Q: How does a small protein grip a surface where greasy side chains lie among lysines, and exposed strands need hydrogen-bond partners? That is the problem posed by this Peptidase S24/S26A/S26B/S26C domain-containing protein from a Bacteroidales bacterium.

Target: MAKTIIKDKAVMMEEIRTLISEGKTVSLTVKGNSMNPFMVHLRDQITLGPWTDEDIRPGTVALVKDIRGNYLIHRIIRRDPATVALLGDGNIGMTETATMDNIIGIMVSITRKGRTVTSHSACWRIYSFLWHILTPVRRYPLGLWRRLNADKVFDFTNAK

Starting minibinder: GVYIRPTPDGGIEIDATAEDLERQPPPTVEPIPGYRPVVSVNPPLNPDDDTWVVVVEFFNIDDEDDYRPYLDTVTR

A model of the two together, with the target as the first chain:
Amino acid sequence: MAKTIIKDKAVMMEEIRTLISEGKTVSLTVKGNSMNPFMVHLRDQITLGPWTDEDIRPGTVALVKDIRGNYLIHRIIRRDPATVALLGDGNIGMTETATMDNIIGIMVSITRKGRTVTSHSACWRIYSFLWHILTPVRRYPLGLWRRLNADKVFDFTNAK
Amino acid sequence: GVYIRPTPDGGIEIDATAEDLERQPPPTVEPIPGYRPVVSVNPPLNPDDDTWVVVVEFFNIDDEDDYRPYLDTVTR
């Protein structure tokens, strides 16, 4: 069990995989913009937990190791027999693919400013459904949201 | 439950219960100068499981990309 500061992202994610496989949940602070507007950099915390086959469907947000070896937390948009396709809520057309055995955990709740909303809540389910339906045209509401909320969008060009 | 409290040297003490302090020393996470800690504690899903997950995320006050997580478990 790790008691030291973990500096390697891959080591951290594999420790999370181990904990979730043991029936634990893990909470992390959101980093990045790929799940805008649903999740905001350094504002939100998410809780990841164990999953069963019934959980893995379009709309589920999951931490995965994709087929290219990258770790990401994105929304499942399609399920095939052995794989899932994922798209970040803040991404337009760059999808990812992960095998079922590389689904590390699913997002079961989000905590924002001390308030926690679970994946079973009506507002979570309504948002997830609407954003999925809007995928072909999401660039317009997403672009508007980012202009109106520029202070919430992390600028990677100056991050060192 | 699990309790989180500051230590006199500016660190964070993570404790399962007050009773546990007398049987074994609690785990502590030492402060890192220039970093702000964010702590989360998650109870086990299975009530027969006595192990809690602790994550401490250290964020550099001056550099948003400098992120140092710490994961551990605490048995109550």
């Amino acid at each position: 069990m790790a008691k030291t500061i973990i500096k390697d992202k891959a080591v951290m994610m594999e420790e999370i995989r181990t904990l979730i496989s043991e029936g634990k949940t893990v909470s992390l602070t959101v980093k990045g913009n790929s799940m805008n507007p649903f999740m905001v950099h350094l504002r939100d915390q998410i809780t990841l937990g164990p999953w069963t086959d019934e959980d893995i469907r379009p709309g589920t947000v999951a931490l995965v190791k994709d087929i290219r070896g990258n770790y990401l937390i994105h929304r499942i948009i399609r399920r095939d027999p052995a794989t899932v396709a994922l798209l970040g809520d803040g991404n337009i057309g760059m999808t990812e693919t992960a095998t079922m055995d590389n689904i590390i955990g699913i997002m079961v709740s989000i905590t924002r400013k001390g308030r926690t909303v679970t994946s079973h809540s009506a507002c979570w389910r309504i948002y997830s459904f609407l954003w999925h339906i809007l995928t072909p045209v999401r660039r317009y509401p997403l672009g508007l949201w980012r202009r109106l909320n520029a202070d919430k969008v992390f600028d990677f060009t100056n991050a060192k | 439950g699990v309790y989180i409290r500051p230590t006199p040297d500016g660190g964070i003490e993570i404790d399962a219960t007050a009773e546990d302090l007398e049987r074994q020393p609690p785990p502590t996470v030492e402060p890192i100068p220039g970093y702000r800690p964010v702590v989360s504690v998650n109870p086990p899903l299975n009530p027969d499981d006595d192990t809690w997950v602790v994550v401490v995320e250290f964020f550099n006050i001056d550099d948003e990309d400098d992120y140092r997580p710490y994961l551990d478990t605490v048995t109550r």

A: Any water stripped from those polar groups needs replacing with a suitable partner. All structures and binding effects here are computed, not measured. Each trial makes substitutions in the parent, the best binder so far.

Q: Binder P43 grazes target T25, while P69 pairs with the backbone of target I6 and packs against I6 and M12. Could P43Y with P69H tighten the hold?

A: No, the predicted hold is far looser, with no reliable pose. Either larger ring could be responsible.

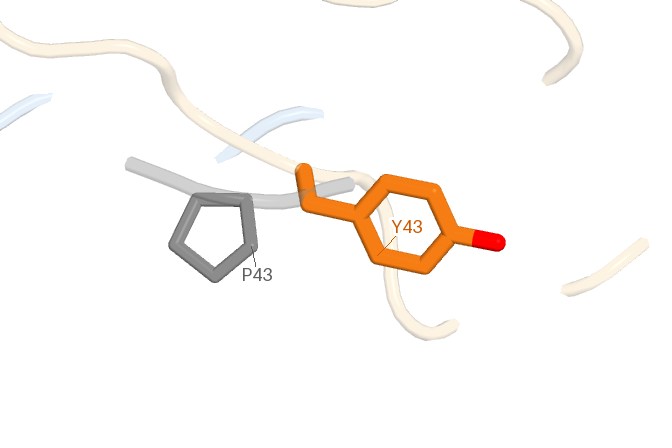
P43Y overlaid on the parent's pose, with the old side chain gray and the new orange; target residues, blue in close-ups, are too distant to appear. These views use one predicted model apiece and draw its polar contacts as dashes; only those that persist from model to model count as bonds in the text.

Q: Is binding preserved, improved or reduced by P69G alone, which removes that ring from target I6 and M12?

A: Preserved, in the prediction, so the parent stays. G69 pairs with target K7's backbone instead. Glycine, unlike proline, has a backbone NH to donate, which may offset the lost packing.

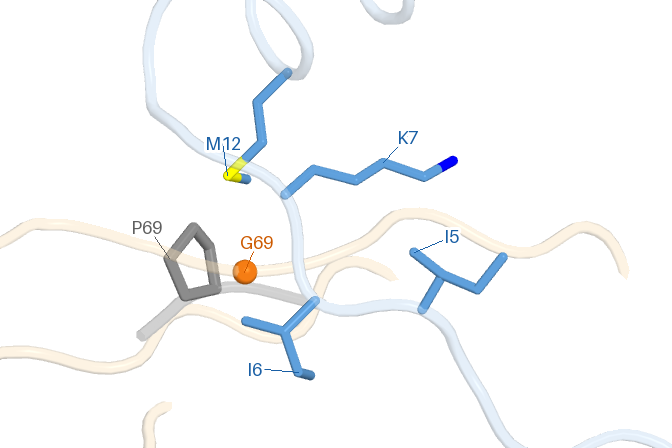
P69G beside target I5, I6, K7 and M12.

Q: Binder P27 has no steady contact. Does P27D, with P69Y at the I6 and M12 contact, damage the interface?

A: No, binding likely holds, without a gain worth keeping. Y69 retains proline's contacts and D27 only brushes target K3. Position 69 apparently tolerates very different sizes.

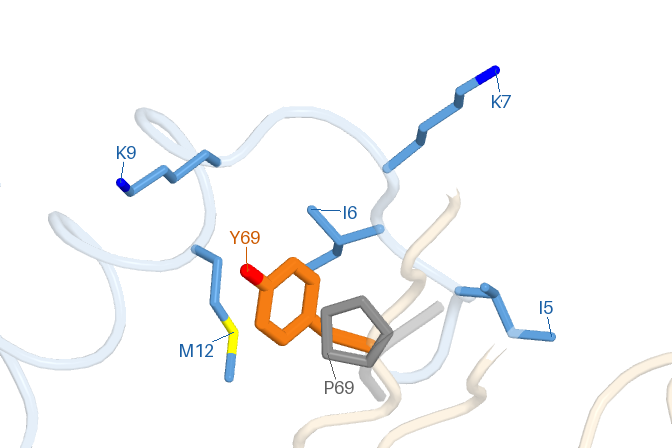
P69Y beside target I6, K7 and M12.

Q: Binder V53 touches target L19 and K24, R68 touches I5, and E64 touches L42 and F154 while bonding to K31 through its backbone. Could V53I, E64Q and R68I tighten the hold?

A: No, the modelled hold is much looser and the binder's placement uncertain. The three effects cannot be separated.

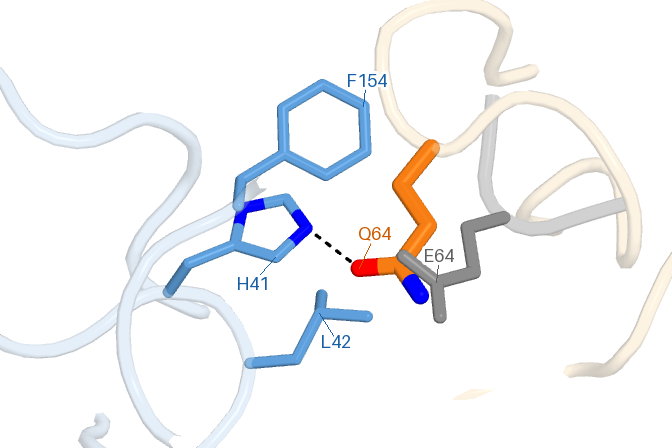
E64Q near target H41, L42 and F154.

Q: Binder L71 rests against target I6 and M12. Does L71Y preserve, improve or reduce binding?

A: Predicted binding drops sharply, and no dependable pose emerges. With these neighbours, the larger, more polar tyrosine may not fit leucine's greasy spot.

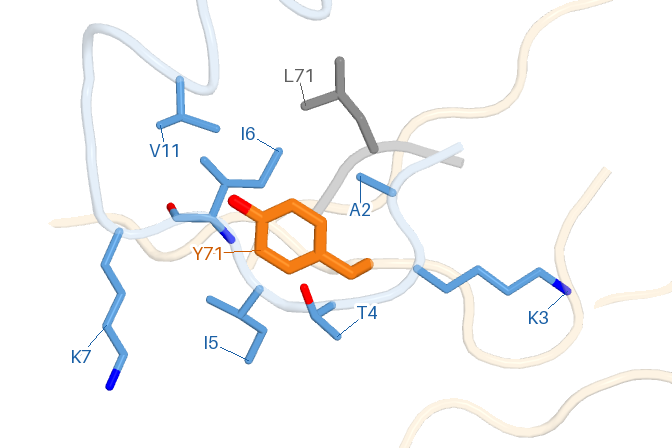
L71Y overlaid on the parent's pose, near target T4, I5 and I6.

Q: Binder Y70 lies across target K3, T4 and I5, hydrogen-bonding to K3's backbone. Does Y70T harm the interface?

A: Yes, binding likely suffers badly, with no convincing complex. In this parent, threonine may be too short to replace the ring's contacts.

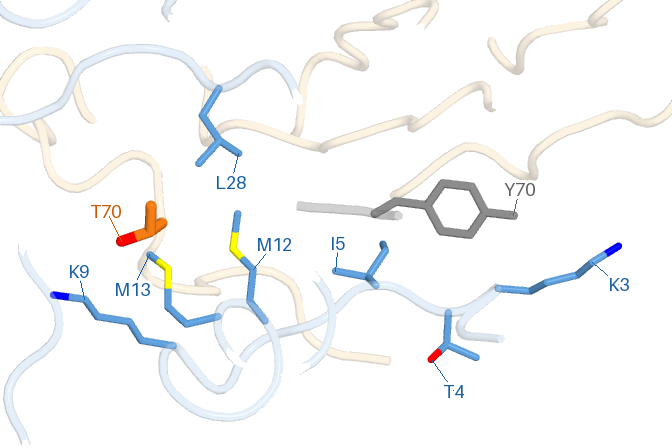
Y70T overlaid on the parent's pose, near target K3, T4 and I5.

Q: Binder L45 touches target T25 and P50, while P69 and L71 share I6 and M12. Could L45K, P69G and L71I grip more tightly?

A: No, the predicted grip stays similar, and the parent stands. The pose shifts: K45 keeps only T25, G69 pairs with target K7, and I71 reaches target I16. Gains and losses seem to cancel.

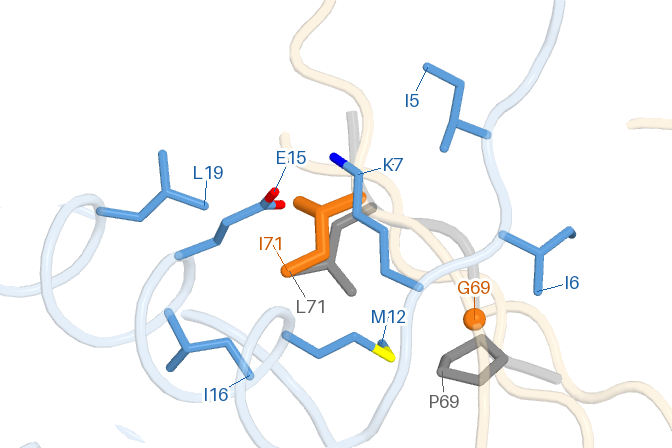
L71I and P69G near target K7, M12 and I16.

Q: Binder D72 forms a salt bridge with target K3, E64 meets K31, L42 and F154, and L71 meets I6 and M12. How does binding fare with E64P, L71Y and D72V?

A: It is predicted to improve, making this the new parent. In a shifted pose, P64 packs against target F154 and A159. Y71 lies on target M12, E15 and L19, hydrogen-bonding to E15 and, through its backbone, to T4. V72 gives up the salt bridge. Since L71Y alone fares poorly, its companions probably help the ring settle against the helix.

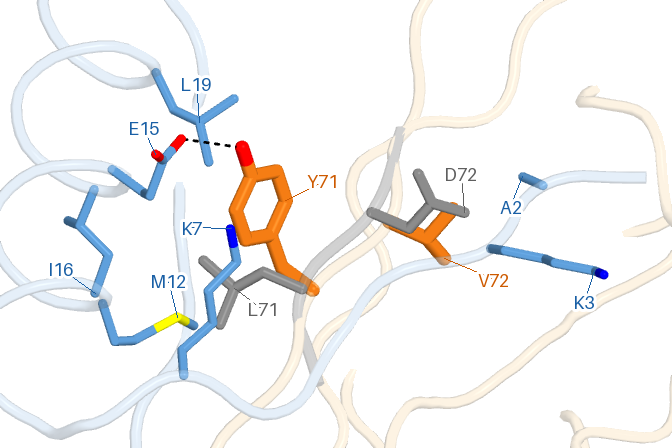
L71Y and D72V near target K3, M12, E15 and L19.

Q: Binder E13 now touches target K3, and R68 has no steady partner. Do E13N and R68F damage the interface?

A: Yes, binding likely suffers greatly, and the pose becomes unreliable. Losing an acid beside a lysine could matter, as could the new aromatic ring.

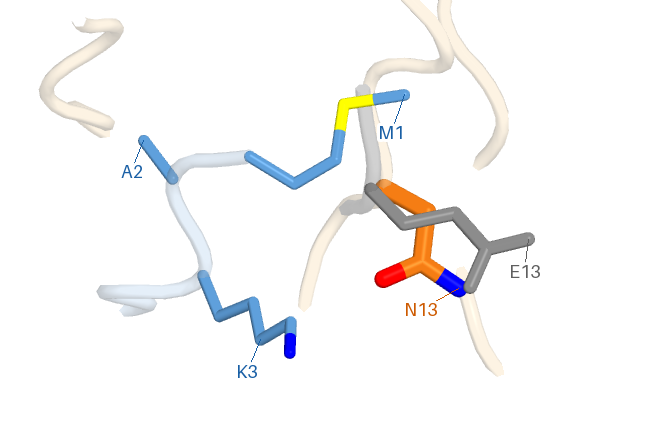
E13N beside target M1, A2 and K3.

Q: In this parent, binder P69 touches target M12 and Y70 touches I5. Could P69G with Y70T tighten the hold?

A: Yes, the predicted hold is tighter, and both are carried forward. G69 pairs with target K7's backbone, while T70 hydrogen-bonds to T4 and the backbone of I5. Binder I12 and F58 gain packing on target I6. Neither substitution helps the starting design alone, so these smaller residues may need each other, or the shifted pose, to bring the chains together.

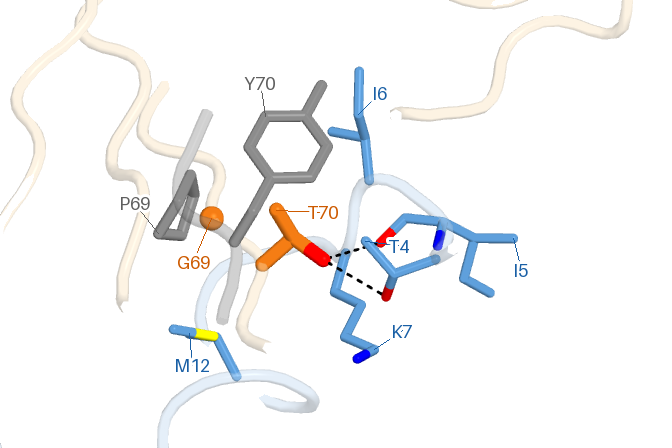
Y70T and P69G beside target T4, I5, I6 and K7.

Q: Binder Y67 packs on target K9 and M13, next to those bonds from G69 and T70. Is binding preserved, improved or reduced by Y67E, G69E and T70V?

A: Greatly reduced, by prediction, with no trustworthy pose. An aromatic ring, glycine's flexibility and threonine's hydroxyl all disappear, and any might matter.

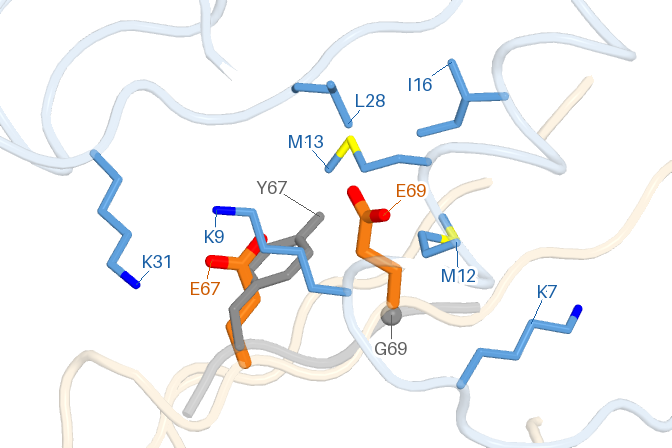
Y67E and G69E overlaid on the parent's pose, near target K7, K9 and M13.

Q: Binder F59 touches target T29 and L42, and Y71 covers M12, E15 and L19. Do F59Y and Y71R hurt the interface?

A: Yes, predicted binding falls steeply and the binder finds no settled position. Both add polarity at partly greasy contacts, a plausible cost that neither carries alone for certain.

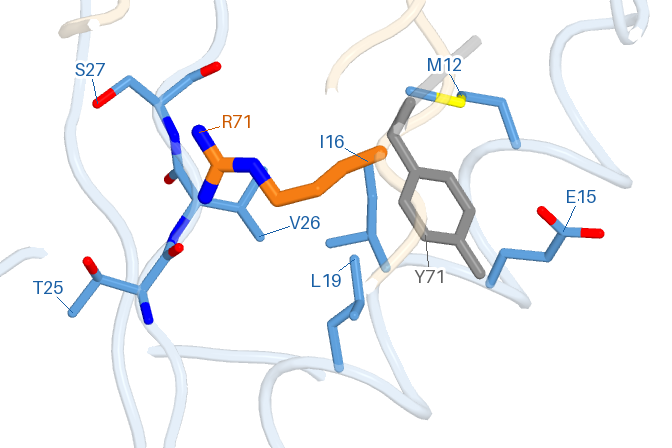
Y71R overlaid on the parent's pose, near target M12, E15 and L19.

Q: Binder E57 packs on target L28 and T29, hydrogen-bonding to T29's side chain and backbone. Could E57M, with F59T at the T29 and L42 contact, tighten the hold?

A: No, the modelled hold is looser. M57 reaches target M12, I16 and L28, and T59 touches T29 and K31, but the bonds to T29 vanish. Binder N42 also loses its bond to target S27's backbone. Greasy contacts seem not to repay these losses.

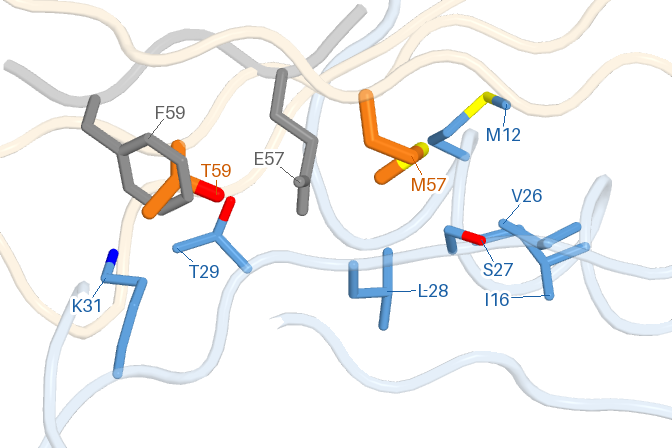
E57M and F59T near target M12, I16, L28 and T29.

Q: Binder I14 pairs backbone to backbone with target A2. What does I14L do to binding?

A: It improves predicted binding and joins the parent. L14 keeps that bond, binder G10 gains a backbone bond with target I6, and T70 packs on I6, although Y71 leaves M12. Moving the side-chain branch away from the backbone may let the strands pair more fully.

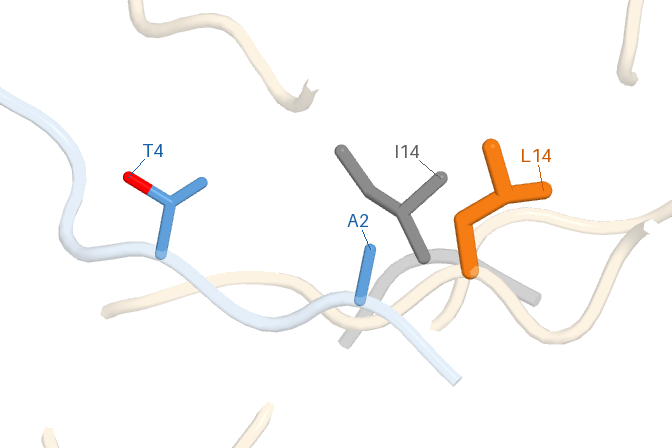
I14L beside target A2 and T4.

Q: Binder T70 packs on target T4 and I6 and bonds to T4 and I5. Does restoring tyrosine with T70Y damage the interface?

A: Yes, binding likely suffers heavily. Y70 merely grazes target M12, and binder G10 and I12 lose contacts with I6. The ring that suits the starting pose appears to disrupt this arrangement.

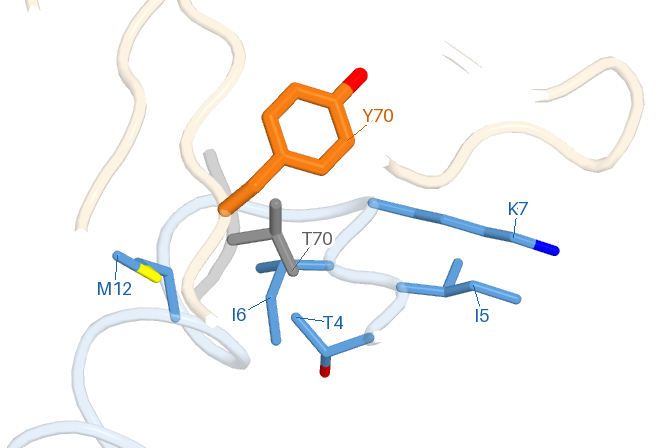
T70Y near target T4, I5, I6 and M12.

Q: Binder I12 pairs with target T4's backbone and packs on T4 and I6. Could I12L tighten the hold?

A: No, the predicted hold is similar, so I12 stays. L12 keeps the backbone bond and the I6 packing, suggesting either isomer serves, though G10's bond is lost.

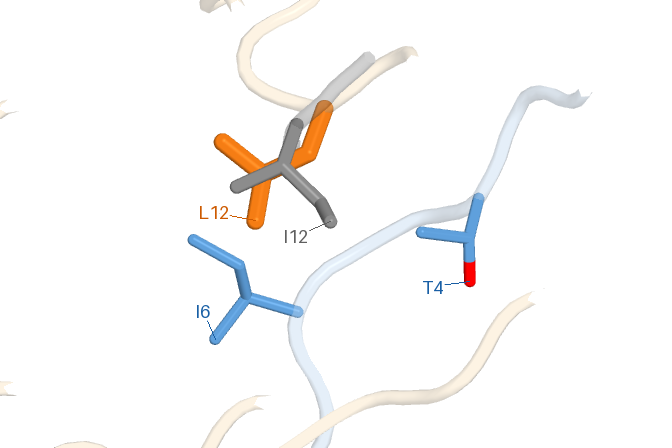
I12L beside target T4 and I6.

Q: Binder R68 now leans on target I6. Is binding preserved, improved or reduced by R68Q?

A: Reduced, in the model. Q68 touches target I5 and K7, binder I12 switches its backbone partner from T4 to K3, and G10 loses I6. Arginine may help keep the strands in register.

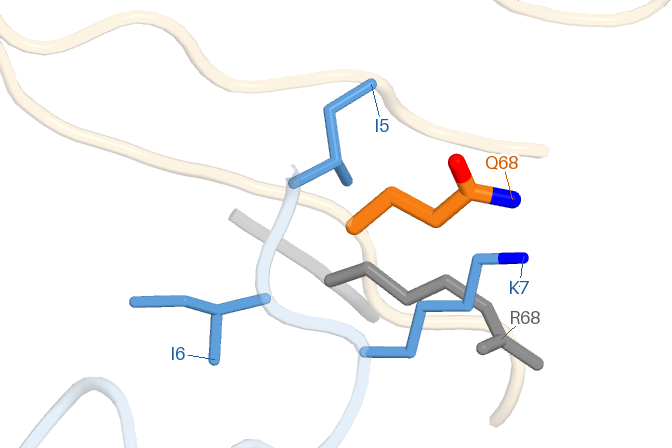
R68Q beside target I5, I6 and K7.

Q: Binder D62 skims target A159 and K160, while E57 bonds to T29 and T70 to T4 and I5. Do E57L, D62Q and T70K harm the interface?

A: Yes, the predicted damage is large, leaving no credible pose. Two hydrogen-bonding side chains are replaced at once, a likely cause, though no substitution is isolated.

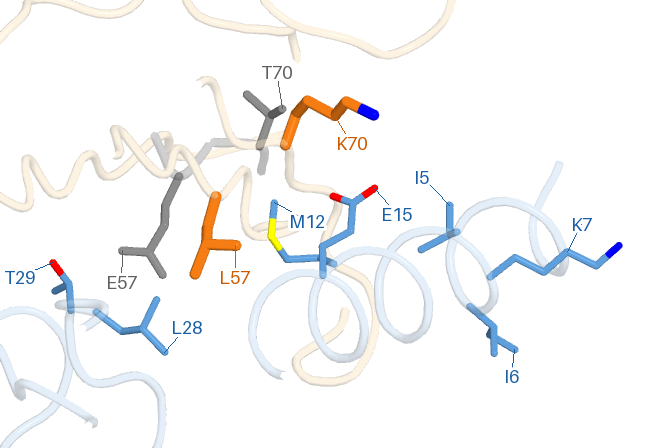
T70K and E57L near target I5, I6, L28 and T29.

Q: Binder I12 packs on target T4 and I6, and Y71 on E15 and L19. Could I12V with Y71E tighten the hold?

A: No, the predicted hold is far looser. V12 keeps its backbone bond but no longer packs on T4. E71 forms a salt bridge with target K7, yet sits close to the like-charged E15 and loses its backbone bond to T4. Repulsion may contribute, alongside the reduced packing.

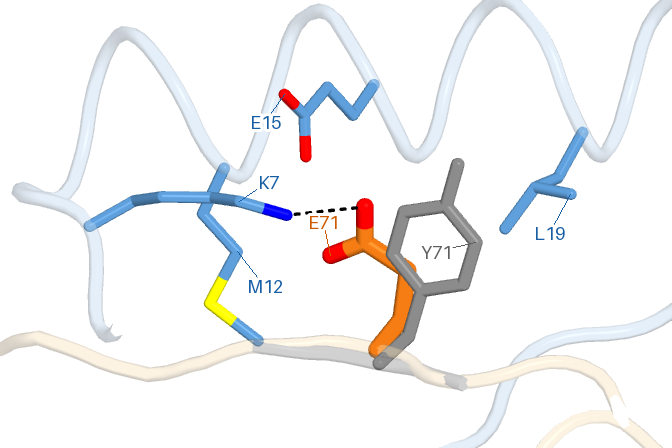
Y71E near target K7, M12, E15 and L19.

Q: Which design is best overall?

A: The parent carrying I14L, E64P, P69G, Y70T, L71Y and D72V. It has a confidently modelled interface and far better predicted binding than the start.

Final design: GVYIRPTPDGGIELDATAEDLERQPPPTVEPIPGYRPVVSVNPPLNPDDDTWVVVVEFFNIDDPDDYRGTYVTVTR

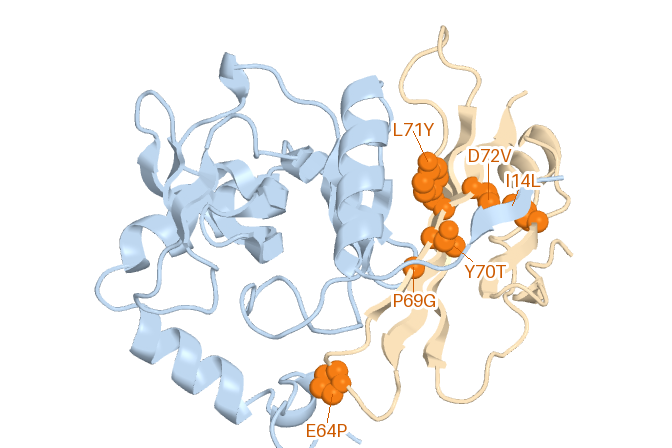
The final complex, with the target pale blue, the binder pale orange and the changed side chains as orange spheres.

Q: What does this target want from a binder?

A: The predictions favor backbone pairing along the target's N-terminal stretch: binder G10, I12 and L14 with I6, T4 and A2, and binder G69 and Y71 with K7 and T4. In this pose they favor an aliphatic residue at binder position 12, leucine at 14, arginine at 68, glycine at 69, a small hydroxyl-bearing residue at 70 and tyrosine at 71, against target E15 and L19.

Elsewhere, the favored design keeps polar S40, N42 and E57 bonded to target S27 and T29, and D49 paired with target K24. Its nonpolar V53, F59 and P64 cover target L19, L42 and F154 respectively.

The predictions argue against bulk at 70 once the strands pair this way and, less certainly because those substitutions come in groups, against charge at 71 or trading E57's hydrogen bonds for grease. They also warn against judging a residue apart from its neighbours: Y71 and T70 each weaken predicted binding alone, yet both belong to the best design.